# Mutating a nanobody against a Pseudomonas phage tail protein

A phenylalanine, set between two glycines on a strand, was the landmark of this site on a Pseudomonas phage tail protein. Around it lay further strands and loops carrying a mix of hydrophobic and acidic side chains. The binder was a 118-residue nanobody. All structures and outcomes here were computed, and none came from an assay.

Target sequence: MSEHTRGPLEFSSAGFGSKSGITVDEYFIRRPEDDVAVAADVIDPETGAPSESNARRLVACWNACQNIATDAIESGSLDLFQLQLDRMVLTQQRDELLSIARRWAAIDAQWHPDRYESEKAELLINTKAAIAKATA

Starting nanobody: QVQLVEYGGGSVQAGGYLRLSCVASGSTFGIRRMGWYRQAPGKERELVASIGRYGYTEYADSVKGRFTISRDNAKNTVYLQMNSLKPEDTAVYYCAARVSPYTSEKYWGQGTQVTVSS

Predicted starting complex, target first:
């Protein structure tokens, strides 16, 4: 079975019009290096009108997924909502670990033995918890 | 190749009506949007009305409510019903058809004269 056409794709228009009058654009989707359309006559199915928004969406979705196998998309193993949730969780964990690392880096090298004792104990507990959370 | 032939032009008094038709022949399978342009002496050719492959229509503001474009895909024919004609509608009317998804290039008919006298 052939692999899908890799992107990036773009949409373009061609149509009817005059300089001083109405213009009517009709949309097609192509590779930038080719004169051959991947898809043509992109419309709004409710009206039959040419649809820039559907053409734009098709290209955006195609390019976002251009390196993902079609069967991975069809099987549901790619879940964009879940990926956004995972990204939010990873960002939160990264920020927490970075905050802890900055606190360690700020401990004065000329510290007195008993000066940061309580803060060091708290940082050690928080560091271990953050590592366990990020490696789960 | 596509050939377009217009029919139905002529002279009429203001307030009258005409119906233009345009028959496409040749390699007609790929015909997409079809339409009517007009050109009065000393003016640019302007789009009057067009109709897409799936029936979506567009009209110039100056003809809305007076002109109706329609299309019979089985006969490869596009029609322009022109009602309530005005002297300013006087022009050579050209049929046009787009056949390539990639370009705005069009096939054109020879034109048919429409004259509206007051």
């Amino acid at each position: 079975m052939s692999e899908h056409t890799r992107g990036p794709l773009e949409f373009s228009s061609a149509g009817f019009g005059s300089k001083s009058g109405i213009t009517v654009d009709e949309y097609f989707i192509r590779r930038p290096e080719d004169d051959v359309a991947v898809a043509a006559d992109v419309i709004d199915p409710e009206t039959g009108a040419p649809s820039e928004s559907n053409a734009r969406r098709l290209v955006a979705c195609w390019n976002a997924c251009q390196n993902i196998a079609t069967d991975a998309i069809e099987s549901g193993s790619l879940d964009l909502f879940q990926l956004q949730l995972d990204r939010m969780v990873l960002t939160q964990q990264r920020d927490e670990l970075l905050s802890i690392a900055r606190r360690w880096a700020a401990i004065d090298a000329q510290w007195h033995p008993d000066r940061y004792e309580s803060e060091k104990a708290e940082l050690l507990i928080n560091t271990k918890a953050a590592i366990a959370k990020a490696t789960a | 190749q596509v050939q377009l032939v217009e029919y139905g032009g002529g002279s009429v008094q203001a307030g009258g009506y005409l119906r233009l038709s345009c028959v496409a022949s040749g390699s007609t399978f790929g015909i997409r949007r079809m339409g009517w342009y007009r050109q009065a002496p000393g003016k640019e050719r302007e789009l009057v009305a067009s109709i897409g492959r799936y029936g979506y229509t567009e009209y110039a503001d100056s003809v809305k409510g007076r002109f109706t474009i329609s299309r019979d895909n089985a006969k490869n024919t596009v029609y322009l019903q022109m009602n309530s004609l005005k002297p300013e509608d006087t022009a050579v009317y050209y049929c046009a058809a787009r056949v390539s998804p990639y370009t705005s290039e069009k096939y054109w008919g020879q034109g048919t004269q429409v004259t509206v006298s007051s």

Numbering runs sequentially along each chain, not by an antibody scheme.

In the starting model, that phenylalanine, target F16, was surrounded by binder R33, Y37, L47, S50, A96, R98 and K106. Binder R33 and R98 formed salt bridges with target E26, while R32 and R53 paired with target D41. Each design was built on and compared with the reference, the best design up to that point, beginning with the starting nanobody. All mutations were in the binder.

## Design 1: E58P

E58, in CDR2, rested against target V24. With proline there, the design scored above the start and became the reference. P58 reached target I22 as well as V24, and the backbone of binder L47 gained a hydrogen bond to target S18. A nonpolar ring probably suited this hydrophobic patch better than a carboxylate did.

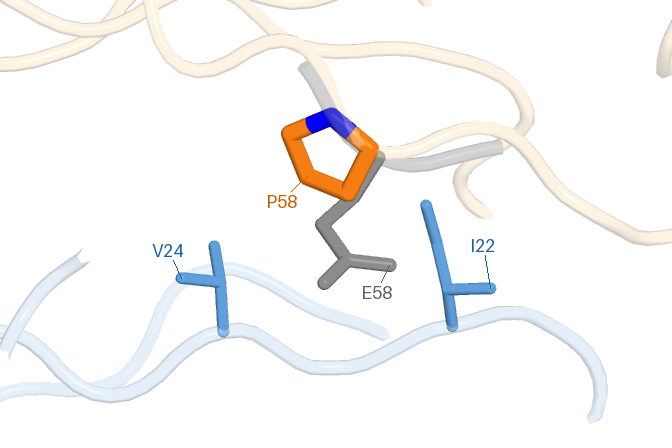
E58P beside target I22 and V24, with the old side chain in gray, the new one in orange and target residues in blue. Dashes in these pictures mark polar contacts in a single prediction; the text goes by what most predictions agree on, which may be fewer bonds.

## Design 2: V99P

V99, in CDR3, made no lasting contact with the target. The proline variant scored far below the reference and was dropped. P99 also stayed clear of the target, so the contacts did not explain the loss. Proline may have restricted a backbone shape that the loop needed.

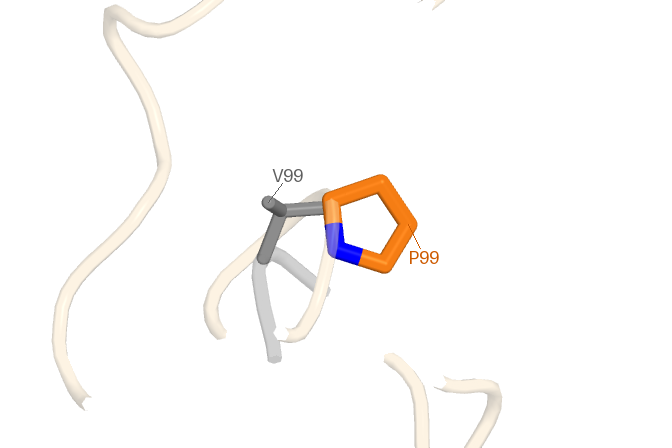
V99P, with no target residue near enough to be drawn.

## Design 3: R98V

R98, in CDR3, lay against target F16 and formed a salt bridge with target E26. By the score, valine was far inferior, and the complex could no longer be modelled reliably. Arginine offers a long nonpolar stem and a charged tip, and a short valine presumably could not replace them.

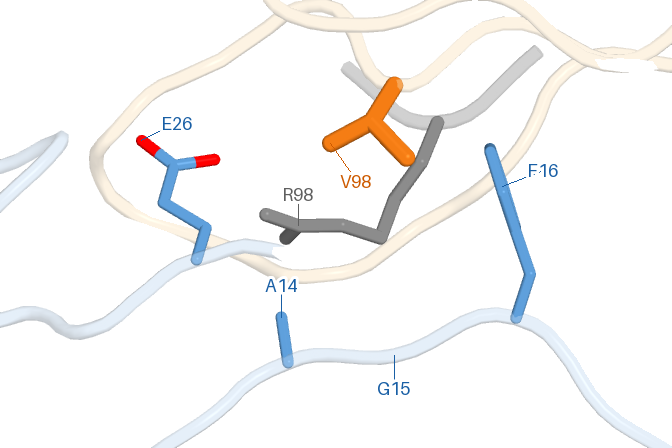
R98V with target A14, G15, F16 and E26.

## Design 4: K106P

K106, late in CDR3, also leaned on target F16. Proline put the design far below the reference, with no trustworthy binding geometry. The mutation removed a long side chain and a backbone NH together, and either loss could have unsettled the packing around F16.

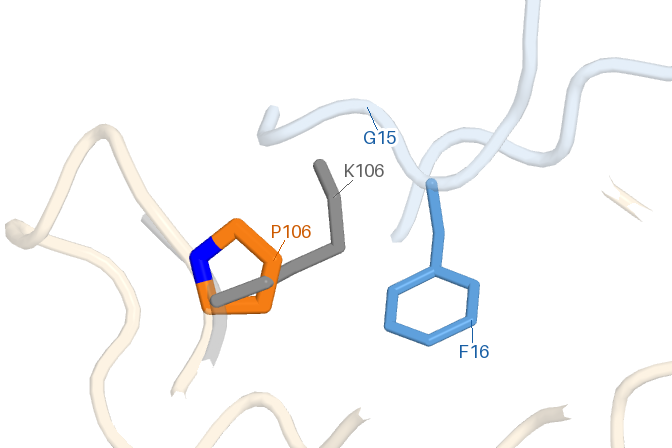
K106P with target G15 and F16.

## Design 5: S104D

S104, in CDR3, touched target G15 and hydrogen-bonded to its backbone. The aspartate design scored about level with the reference and was not kept. D104 retained a hydrogen bond to G15, which may be why the added charge mattered little.

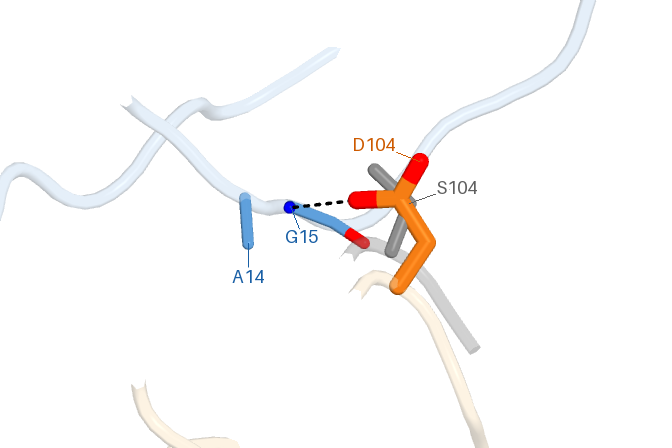
S104D with target A14 and G15.

## Design 6: Y56I

Y56, in CDR2, covered target V24 and the loop stretch G48, A49 and P50. Isoleucine proved far inferior by the score, and the nanobody's placement became uncertain. Hydrophobicity alone was apparently not enough: a flat aromatic ring may fit against this loop in a way that a branched chain cannot.

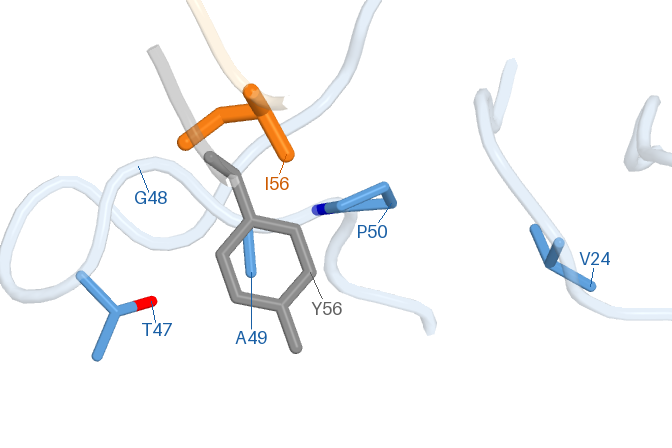
Y56I with target V24 and the T47 to P50 loop.

## Design 7: A96D

A96, at the base of CDR3, only grazed target F16. This design scored far below the reference. D96 found no stable partner and the nanobody shifted: binder R33 left target F16 and V24, and binder R32 traded target D41 for E26. A charge was probably unwelcome so close to the hydrophobic cluster.

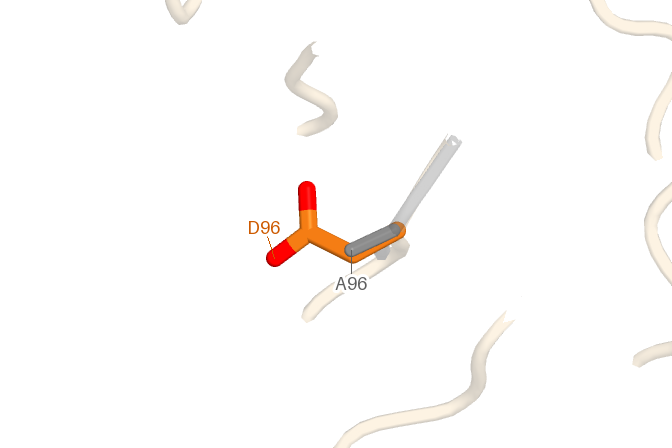
A96D, shown without target residues because none lay close enough.

## Design 8: Y102V

Y102, in CDR3, contacted target F28, D35, V36 and A37, and hydrogen-bonded to the backbone of D35 and A37. Valine was superior by the score, and the design became the reference, carrying E58P and Y102V. V102 still met F28, D35 and A37, although the hydrogen bonds were gone. The contacts gave no clear reason for the gain, but a compact nonpolar group may have fitted with less strain.

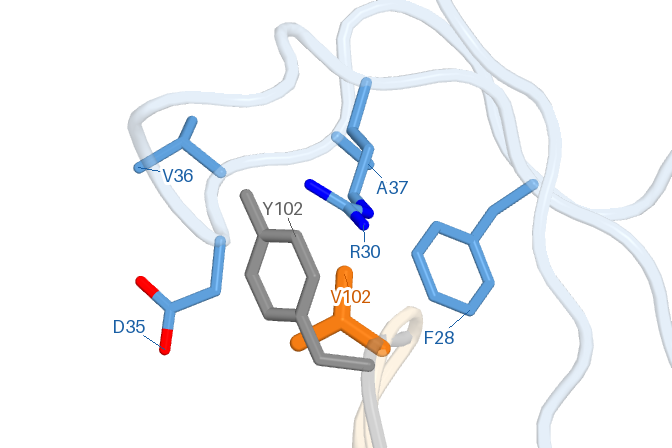
Y102V with target F28, R30, D35, V36 and A37.

## Design 9: Y59A

Y59, in CDR2, made only glancing contact with target I22. The score hardly moved with alanine, and the reference stayed. A59 brushed I22 just as lightly, suggesting that the ring had contributed little to the interface.

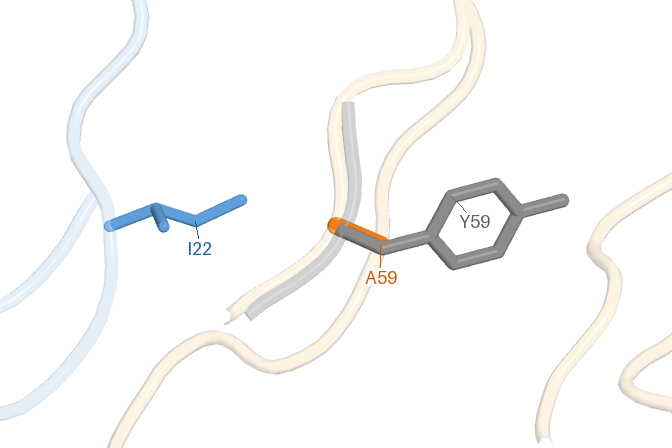
Y59A next to target I22.

## Design 10: Y54S, Y59G, T103D and S104D

In CDR2, Y54 lay against target D41, I43 and G48, and Y59 skimmed I22. In CDR3, T103 grazed target A14 and S104 hydrogen-bonded to G15. Together the mutations scored far below the reference.

S54 hydrogen-bonded to D41 and D103 reached target F28, but G59 and D104 held no steady contacts. The nanobody moved, taking binder R32 off D41 and R33 off target F16. S104D alone had been neutral earlier, which pointed to the other mutations or their combination.

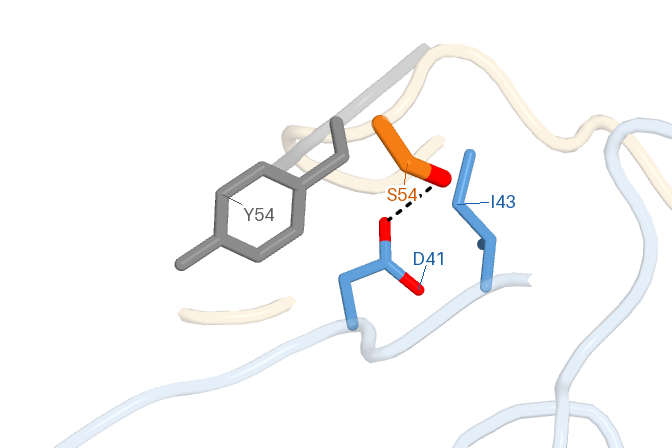
Y54S with target D41 and I43.

## Design 11: R33N

R33, in CDR1, stretched across target F16 and V24 and formed a salt bridge with E26. Asparagine left the design far inferior to the reference by the score, and no dependable complex emerged. The shorter, neutral side chain probably left this surface uncovered, with nothing nearby to fill the space.

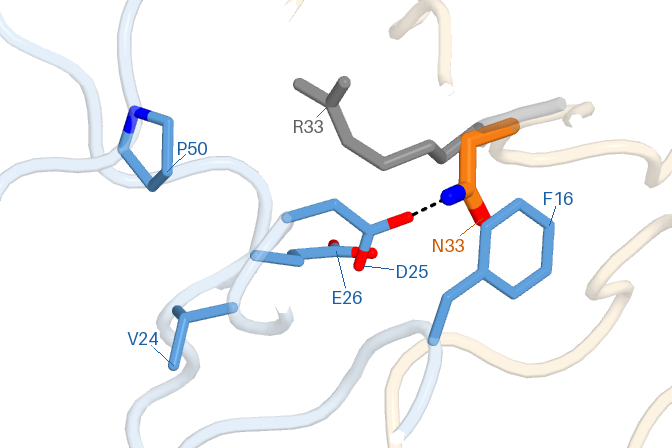
R33N with target F16, V24, D25, E26 and P50.

## Design 12: A96W

A96 still sat at the edge of target F16. With tryptophan, the score fell far below the reference. W96 merely brushed target D25, and the nanobody shifted much as it had with aspartate, separating binder R33 from F16. Since both a charged and a bulky replacement displaced it, the position probably had room only for something small and neutral.

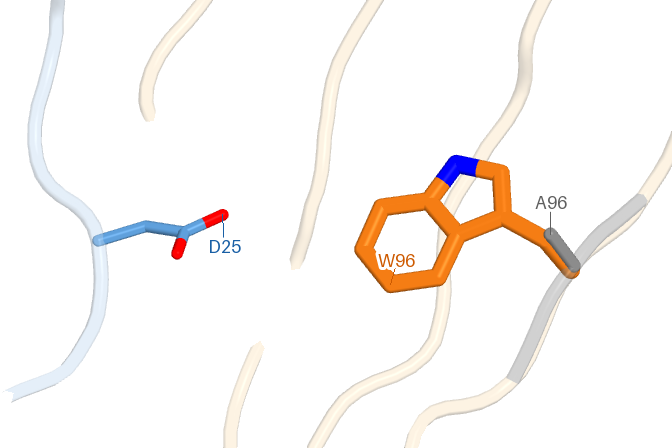
A96W near target D25.

## Design 13: R53W, Y54M, Y56E and A96D

In CDR2, R53 formed a salt bridge with target D41, Y54 touched D41, I43 and G48, and Y56 lay on A49 and P50. A96 bordered target F16. The combination scored far below the reference and gave no reliable model of the complex. A96D and a different replacement of Y56 had each been damaging alone, so little could be concluded about R53W or Y54M.

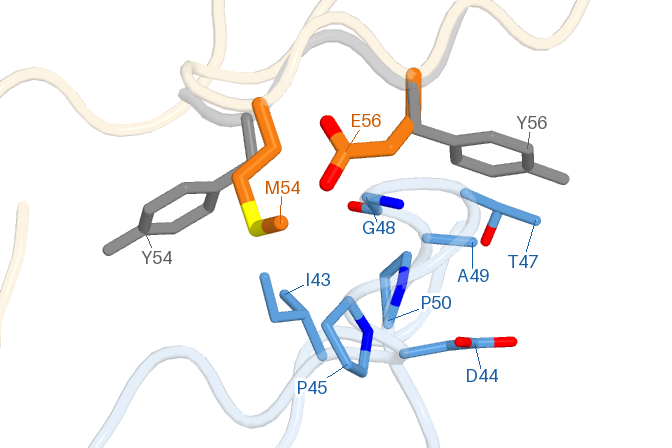
Y56E and Y54M along the target loop from I43 to P50.

## Design 14: V102G

V102 sat against target F28, D35 and A37. Glycine was inferior by the score and was not kept. G102 retained only a faint contact with F28, and binder S104 lost its hydrogen bond to target G15. With valine ahead of both tyrosine and glycine, this spot seemed to prefer a modest nonpolar side chain.

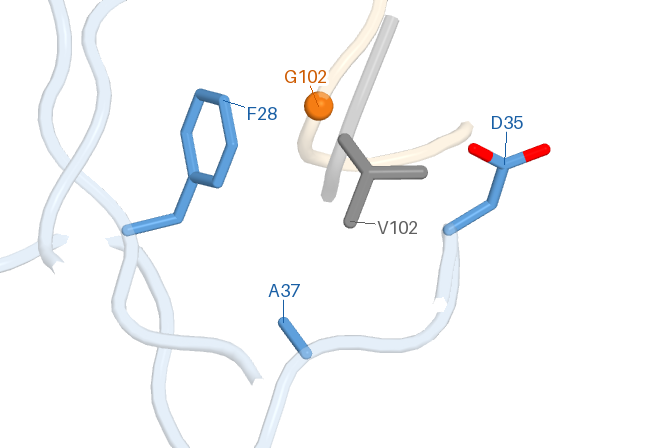
V102G with target F28, D35 and A37.

## Design 15: R33N, M34Y, S50Y and A97V

R33 spanned target F16, V24 and E26, and S50, in CDR2, touched F16. M34 in CDR1 and A97 in CDR3 only skirted F16. This design scored above the reference and replaced it, with all four mutations carried forward.

Y50 now covered F16, V24 and E26 and hydrogen-bonded to E26, while N33 hydrogen-bonded to target E26 and D41. Y34 and V97 remained peripheral. Binder E46 gained a hydrogen bond to target S20, and R32 lost its salt bridge to D41. Tyrosine appeared to take over the surface vacated by arginine, which could explain why R33N was tolerated here, though this design could not apportion the credit.

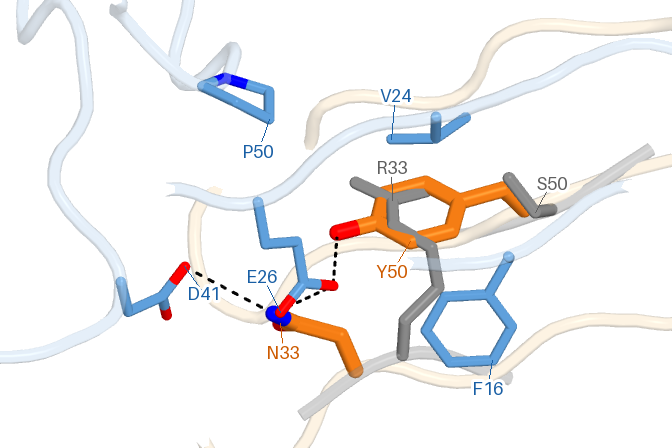
R33N and S50Y with target F16, V24, E26, D41 and P50.

## Design 16: S104D

In the new reference, S104 still hydrogen-bonded to the backbone of target G15. Aspartate scored about the same and was not adopted. D104 kept that bond and added contact with target A14, so the two small polar residues again seemed interchangeable.

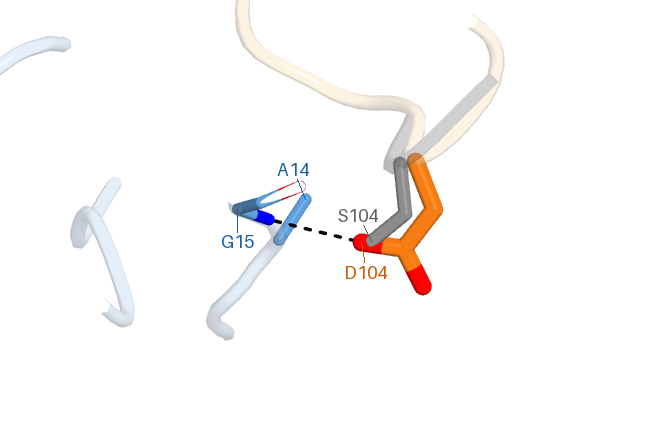
S104D beside target A14 and G15.

## Design 17: P58R, Y59F, P101L and S104F

In CDR2, P58 rested on target I22 and Y59 brushed it. In CDR3, P101 touched target A40 and S104 bonded to G15. The design scored below the reference and was set aside.

R58 contacted target V24 instead of I22, F59 stayed marginal, and L101 only skimmed A37 and A40. F104 reached target A14, F28 and R30 but gave up the G15 bond. Binder E46 and L47 also lost their hydrogen bonds to target S20 and I22. These losses may have outweighed the new packing, but no single mutation could be blamed.

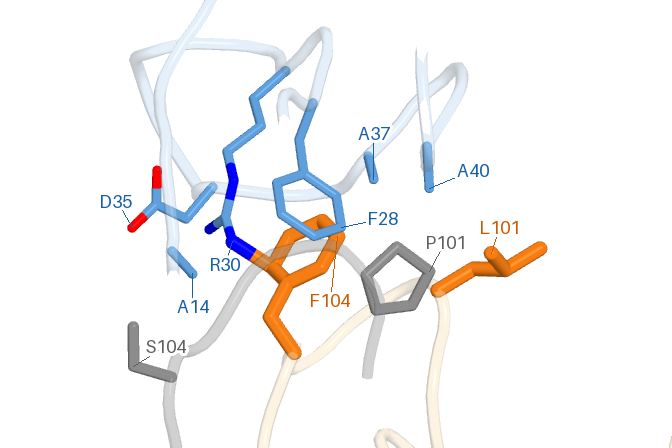
S104F and P101L with target A14, F28, R30, D35, A37 and A40.

## Design 18: Y50S

Y50 lay across target F16, V24 and E26, with a hydrogen bond to E26. Restoring serine made the design far inferior by the score, and the reference stood. S50 reached only F16, while binder N33 lost its bond to target D41 and turned to D25. This reversion showed that the design depended on Y50, probably to cover the surface that N33 could not.

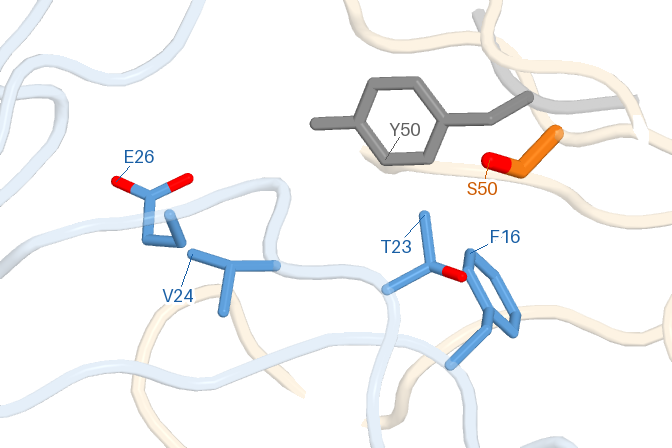
Y50S with target F16, T23, V24 and E26.

## The final design

Design 15 was the best overall, carrying R33N, M34Y, S50Y, E58P, A97V and Y102V. It scored far above the starting nanobody, although its predicted interface was only moderately confident.

Final nanobody: QVQLVEYGGGSVQAGGYLRLSCVASGSTFGIRNYGWYRQAPGKERELVAYIGRYGYTPYADSVKGRFTISRDNAKNTVYLQMNSLKPEDTAVYYCAVRVSPVTSEKYWGQGTQVTVSS

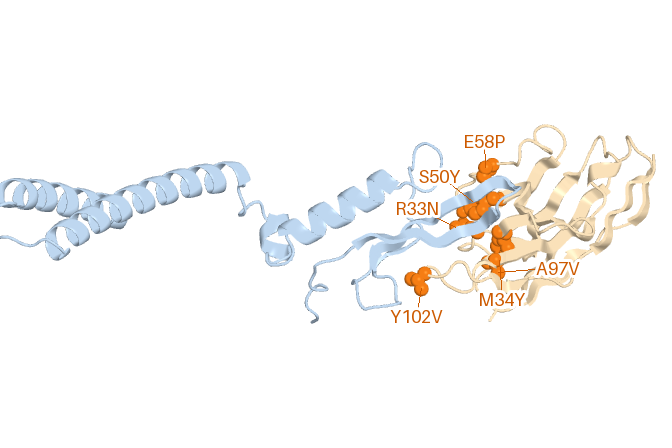
The final complex, with the target in pale blue, the binder in pale orange and side chains that differ from the start as orange spheres.

## What this target wants from a binder

The predictions favored enclosing target F16 with aromatic and long side chains, here binder Y37, L47, Y50, R98 and K106, while giving target E26 polar partners. R98 served both purposes. The surface across F16, V24 and E26 needed a large residue, either R33 or, alongside N33, Y50.

Around this center, the models favored tyrosine at binder position 56 against the target's G48 to P50 loop, proline at 58 by target I22, and a compact nonpolar residue at 102 by target F28 and A37. Position 104 accepted serine or aspartate bonded to the backbone of target G15, and position 59 tolerated alanine.

The predictions disfavored charge or bulk at 96, proline at 99 or 106, glycine at 102, valine in place of R98, and shortening R33 while position 50 remained a serine.